The starting design is an 82-residue helical minibinder set against a DUF1877 family protein from Cupriavidus metallidurans.

Target sequence: MSLGPFYAAVKNLTKLEGYDPDYPGTWPHRTIEIEVDAEYPEYPEGLEVGALYQYESEENYWLNADQDMYFFKWREKLVQMVGEKSVEEAEGQFPFCELIRHQGSTGGTIGPVVCEKIASDFDAWEAAARSLGDERFFEYYVHIRRAFEFARGTGAVSLCVLF

Starting binder sequence: MSAEELAKEILDLLGQLGDEYYEEYKPFIDAVFSGDINPVVILRALILKFRKIAEESDQPELIIKIIVKLRMLKKKAKKAQQ

Computed backbone of the complex, before any changes:
Amino acid sequence: MSLGPFYAAVKNLTKLEGYDPDYPGTWPHRTIEIEVDAEYPEYPEGLEVGALYQYESEENYWLNADQDMYFFKWREKLVQMVGEKSVEEAEGQFPFCELIRHQGSTGGTIGPVVCEKIASDFDAWEAAARSLGDERFFEYYVHIRRAFEFARGTGAVSLCVLF
Amino acid sequence: MSAEELAKEILDLLGQLGDEYYEEYKPFIDAVFSGDINPVVILRALILKFRKIAEESDQPELIIKIIVKLRMLKKKAKKAQQ
Repeated sequence: MSLGPFYAAVKNLTKLEGYDPDYPGTWPHRTIEIEVDAEYPEYPEGLEVGALYQYESEENYWLNADQDMYFFKWREKLVQMVGEKSVEEAEGQFPFCELIRHQGSTGGTIGPVVCEKIASDFDAWEAAARSLGDERFFEYYVHIRRAFEFARGTGAVSLCVLF
Repeated sequence: MSAEELAKEILDLLGQLGDEYYEEYKPFIDAVFSGDINPVVILRALILKFRKIAEESDQPELIIKIIVKLRMLKKKAKKAQQ
């Protein structure tokens, strides 16, 4: 049994008013709390950190990294495709930098602004990704892209990585 | 309320949801206290998992209670790491 890894994507967020996030009672159905990773405070942009939102729908995009840790190799290949040396050494702004820097380990919601940037990067680099001729890489590219396409507009994405 | 008391409440709610849920998720609740894995990571993963389960369940109110208590336990774990 496994709790990850997967991207959890929610679509069409509406802020809930009148609910205390710290109240231990009941939340409405389809409720998400907006969390921030202190290292990356910009990721929830478009949403109020600590607030509750209701989503229209959710989809999970499972990654098959558990057996050979391919998700981490995929990330390295992605940054090399866009001209960076490695995940560790990549600095500044580069395509997919927000996706690569979001680790998911302590929380952190990718809000609509960053979701749009990531989705746009997937749009811009599809031809390059396909031209690498690596079927497994491109299957991951398309699969992860679907999370950000699902959330695109007024949604959010979270990454769960638990081994 | 202590982290241990919250965990007992979560386990009780899992049992009310069904024996299969109690048995499947008890090891992850126990792991929160094991020191082997960052408890914040475990609890975040559980919250994300149960959020999807609630969407598909005929008992969403019970699962929402589980999610809220998992969130409370996660907040305690985060505070303990500071």

Structures here are computed, and each mutation's effect is inferred from the predicted interface rather than measured. Target residues are always labelled as such; all others belong to the binder.

Three binder helices meet the target. Y25 and F28 of helix 2 join A45, L46 and K49 of helix 3 around target L3. Also on helix 3, L48 rests on target F6 and C160, while R51 and E55 form salt bridges with target E58 and R30, respectively. Helix 4 follows the stretch containing target P24, W27 and H29.

Round 1 mutates I to E at position 64 and V to E at position 68, which is expected to leave the complex about as strong as before. On helix 4, E64 only grazes target H29, and position 68 shifts from target P24 to target G25. R44 and K52 lose hydrogen bonds to the target backbone, apparently at little net cost. The starting design remains the baseline.

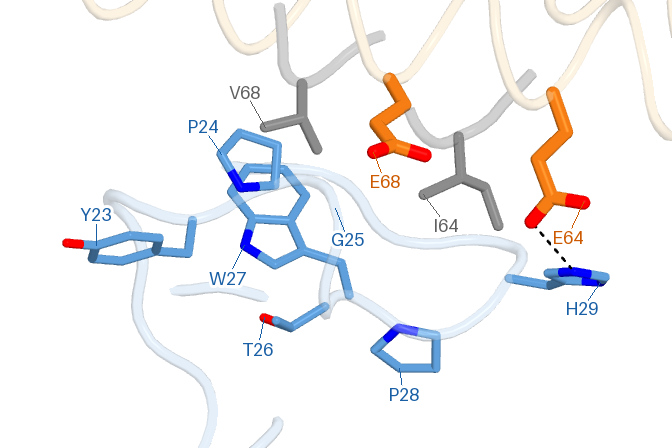
I to E at position 64 and V to E at position 68 near target P24, G25 and H29, with old side chains gray, new ones orange and target residues blue. In every panel, a dashed line is a polar contact in that particular model; only those that persist from model to model count as bonds in the text.

Round 2 tries E to V at position 24 and E to K at position 61, and the prediction is far worse than the baseline. E24 originally touches target M1, while E61 has no steady partner. The variant cannot be placed confidently, and these sparse contacts do not explain why. Both mutations are dropped.

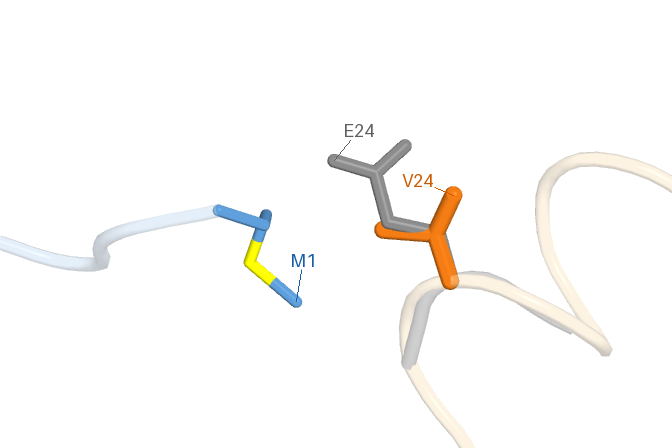
E to V at position 24 beside target M1, with the variant overlaid on the earlier pose.

Round 3, V to E at position 41 with R to F at position 44, is a predicted gain for binding. Both sit on helix 3. E41 keeps the contact with target S105, and F44 stays against target G107 while giving up arginine's hydrogen bonds to the backbone of target G104 and L159. A flat ring may suit this glycine-rich loop, though neither mutation is tested alone. Both enter the baseline.

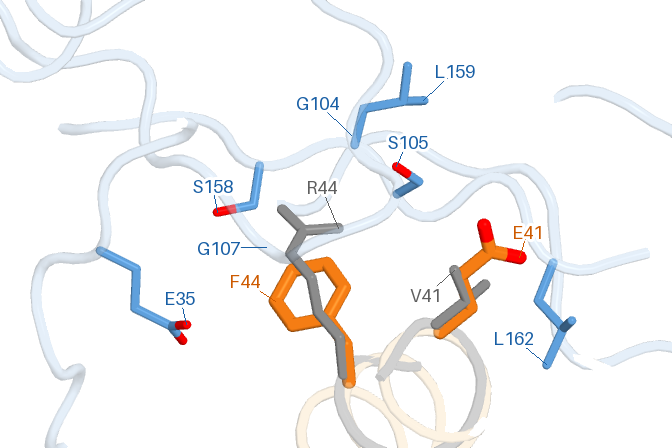
V to E at position 41 and R to F at position 44 near target G104, S105 and G107.

In round 4, given F to L at position 28 and K to H at position 74, the variant is expected to fall far short of the baseline. No reliable pose emerges. Leucine offers target M1 and L3 less surface, and mostly neutral histidine would poorly replace the salt bridge from K74 to target E35. Either could contribute, and neither is kept.

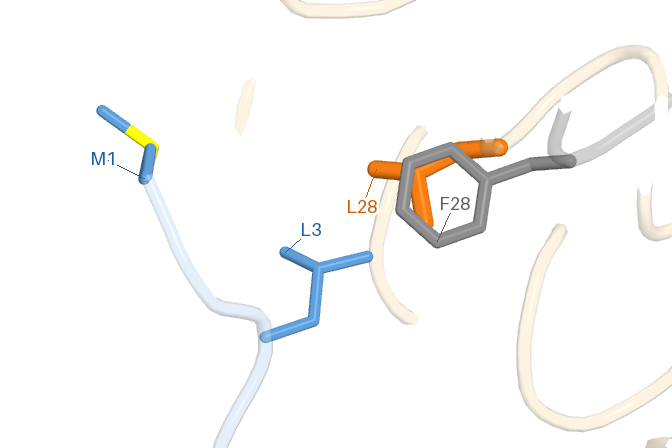
F to L at position 28 beside target M1 and L3.

In round 5, with F to W at position 28 and R to F at position 51, predicted recognition of the target is much poorer. The binder's placement becomes uncertain. Tryptophan may crowd target M1 and L3, while phenylalanine cannot reproduce the salt bridge from R51 to target E58. The baseline stands.

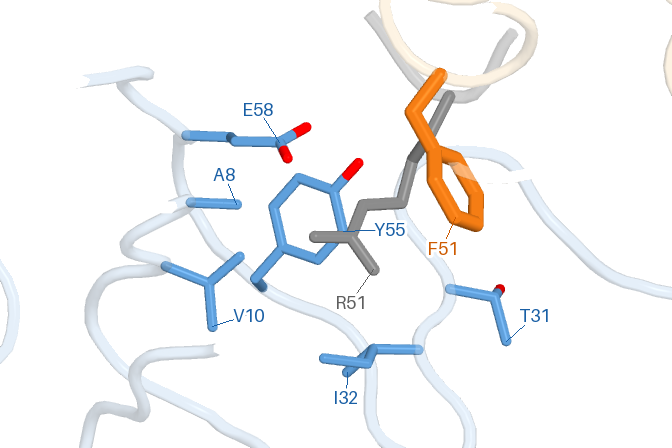
R to F at position 51, overlaid on the earlier pose, near target I32, Y55 and E58.

Round 6 mutates V to D at position 40 and I to Q at position 42, which is expected to weaken the complex greatly. In the baseline, V40 touches target T106 and I42 touches target L162. The variant has no dependable pose, but polar groups plausibly pay a price for shedding water at these sites. The pair is discarded.

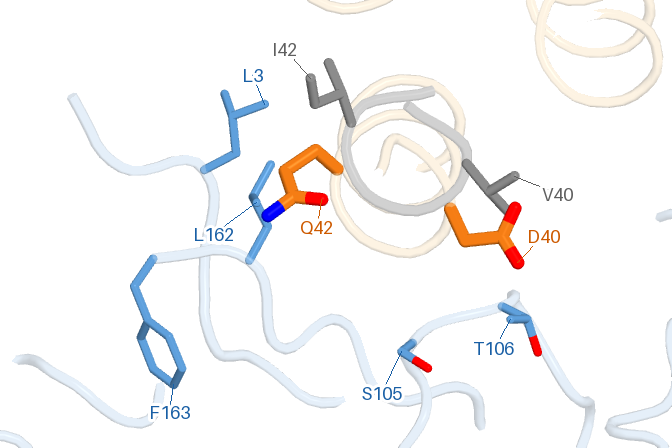
V to D at position 40 and I to Q at position 42, overlaid on the earlier pose, near target T106 and L162.

Round 7 tries R to Y at position 71, and the prediction is worse than the baseline. Here the helix 4 arginine forms salt bridges with target D22 and E33 and a hydrogen bond to the backbone of target P21. Tyrosine lies against target P24 and W27, but that packing probably fails to repay the lost polar bonds. Arginine stays.

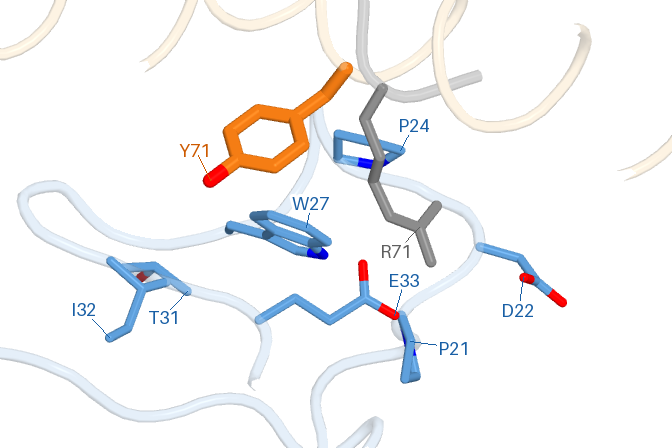
R to Y at position 71 among target P21, D22, P24, W27 and E33.

Round 8, P to N at position 60 with V to A at position 68, is a computed gain for binding. Loop position 60 lets go of target H29, and Q59 takes up that contact. A68 keeps target P24 but no longer reaches target W27. A freer loop or a smaller side chain may let helix 4 settle differently, though their effects cannot be separated. Both join the baseline.

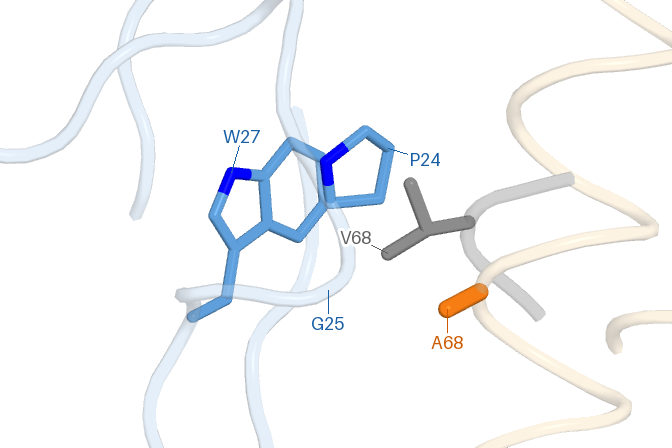
V to A at position 68 beside target P24, G25 and W27.

In round 9, given A to V at position 45, the variant is expected to bind far less well than the baseline. Alanine touches target L3, and valine additionally reaches target C160 and L162. More contact need not mean a better fit: the branched side chain probably crowds a tight spot, and it also favors helices less. Alanine is retained.

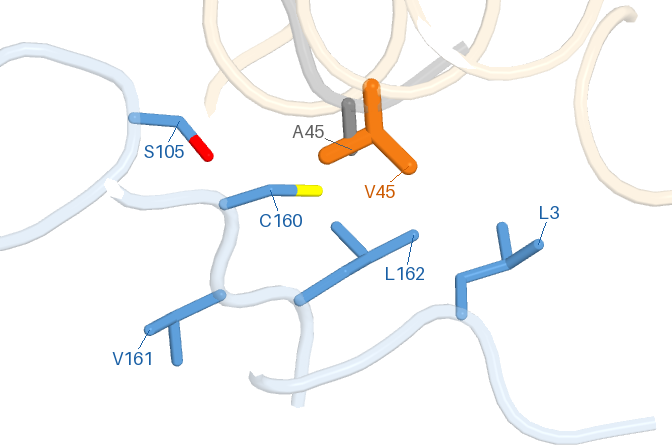
A to V at position 45 among target L3, C160 and L162.

In round 10, with F to S at position 28 and E to D at position 55, modelled recognition is poorer. D55 preserves the salt bridge to target R30, whereas S28 loses target M1 and scarcely reaches target L3. Lost hydrophobic cover is therefore the likelier cause. Neither mutation is carried forward.

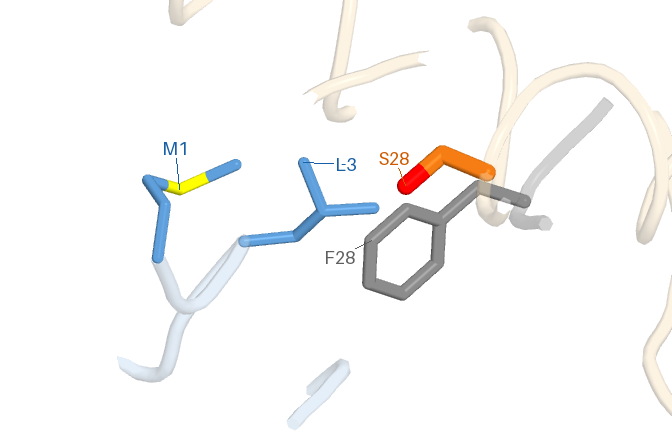
F to S at position 28 beside target M1 and L3.

Round 11 mutates R to Y at position 71 on the current baseline, which is expected to strengthen the complex. Tyrosine again meets target P24 and W27, both good partners for an aromatic ring. The arginine it replaces, however, now touches those same residues and bonds to the backbone of target T31, without the salt bridges seen in round 7. There seems to be less to lose, which would explain how one mutation gives opposite outcomes in two backgrounds. Y71 enters the baseline.

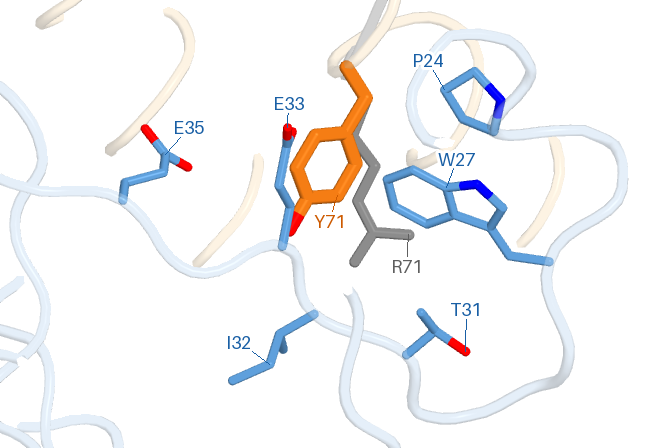
R to Y at position 71 near target P24, W27 and T31.

Round 12 tries L to E at position 48, and the prediction is far worse than the baseline. Leucine covers target strand residues F6, S158 and C160. Glutamate touches target F6 and A8 and brings its charge close to target E58, which loses its salt bridge with R51. Charge burial and repulsion are both plausible penalties. Leucine stays.

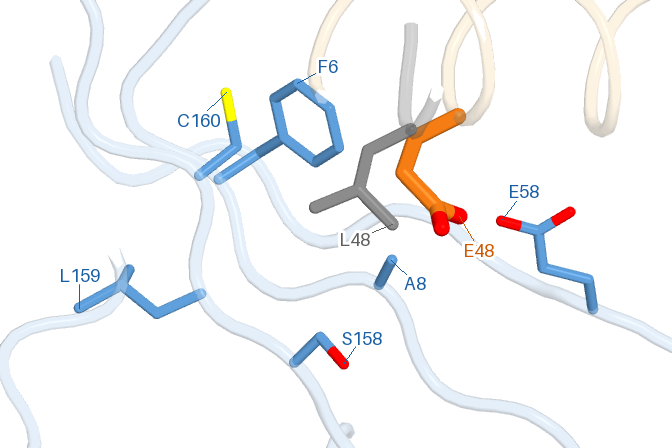
L to E at position 48 among target F6, A8, E58 and C160.

Round 13, E to R at position 41 with R to K at position 51, is a large predicted loss for binding. There is no trustworthy pose to inspect. Arginine may fit poorly where E41 meets target S105 and T106, and lysine, though still positive, may not match the way R51 spans target I32 and E58. Both are dropped.

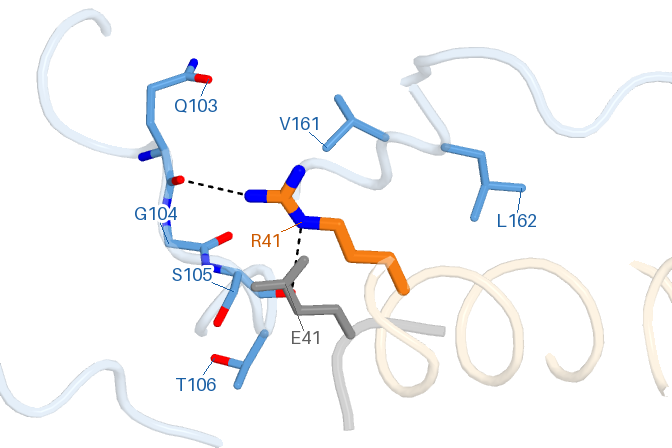
E to R at position 41 near target S105 and T106.

In round 14, given F to L at position 28 and L to V at position 46, the variant is expected to fall short of the baseline. L28 keeps target M1 and L3 but loses target S2 and L162, while V46 no longer holds target L3. Shrinking two side chains around the same leucine probably loosens its enclosure. The baseline is unchanged.

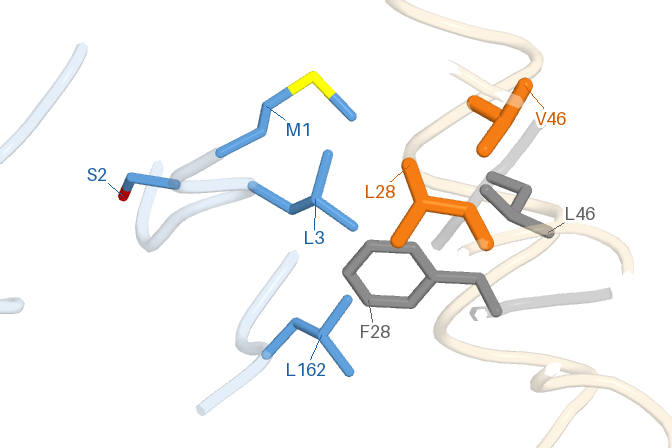
F to L at position 28 and L to V at position 46 around target M1, S2, L3 and L162.

In round 15, with F to L at position 28 and E to T at position 55, predicted recognition is essentially intact. L28 touches only target L3. T55 gives up the salt bridge to target R30 but replaces a like-charge approach to target E58 with a hydrogen bond. Leucine may be tolerable here, or threonine may offset its cost. The pair is not adopted.

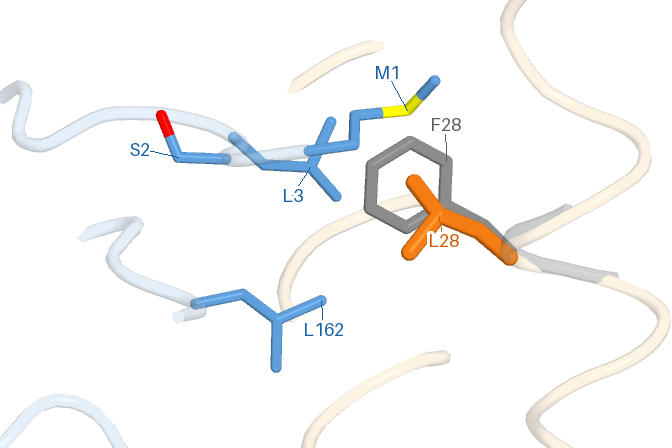
F to L at position 28 near target M1, S2, L3 and L162.

Round 16 tries F to N at position 28 and E to D at position 61, and the prediction is worse than the baseline. N28 retains only target L3, and the shorter D61 loses a hydrogen bond to target H29. That loss and a polar amide against leucine could both matter. Neither mutation is kept.

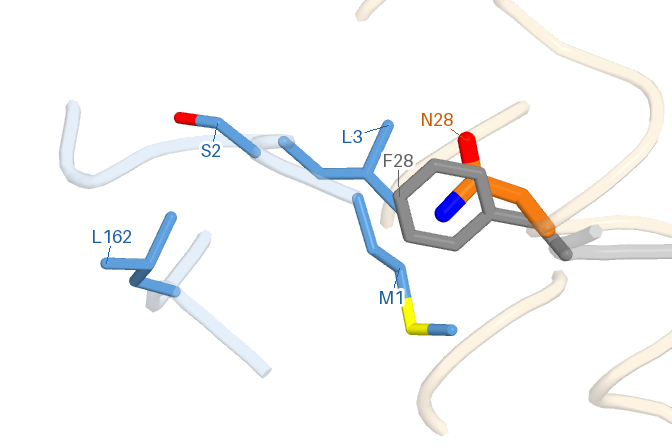
F to N at position 28 near target M1, S2, L3 and L162.

The best design overall comes from round 11 and is predicted to bind far better than the start. It carries E41, F44, N60, A68 and Y71.

Final binder sequence: MSAEELAKEILDLLGQLGDEYYEEYKPFIDAVFSGDINPVEILFALILKFRKIAEESDQNELIIKIIAKLYMLKKKAKKAQQ

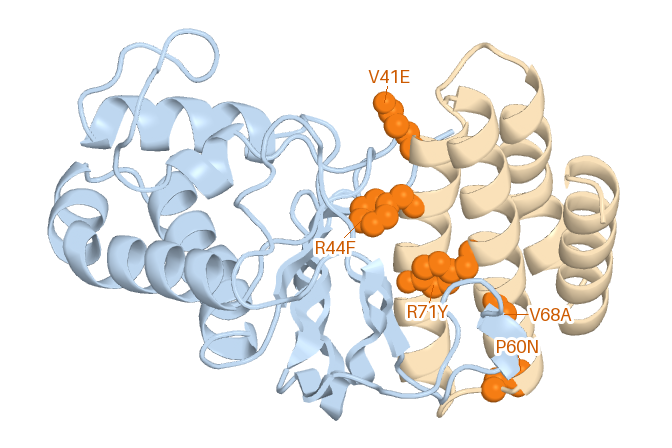
The final complex, with the target pale blue, the binder pale orange and side chains that differ from the start as orange spheres.

For this target, the predictions favor a hydrophobic center, with small A45 beside target L3 and nonpolar L48 over target F6 and C160. Valine at 45 and glutamate at 48 are the clearest things to avoid, since each is tested alone. F28 and L46 complete the enclosure of target L3. Evidence from paired mutations suggests keeping positions 28, 40 and 42 nonpolar, and retaining R51 and K74 opposite target E58 and E35, respectively.

Around that center, the predictions favor E41 together with aromatic F44 on the target's glycine-rich loop, and N60 together with small A68. An aromatic Y71 against target P24 and W27 is favored once that second pair is present, but not where it displaces an arginine engaged in salt bridges.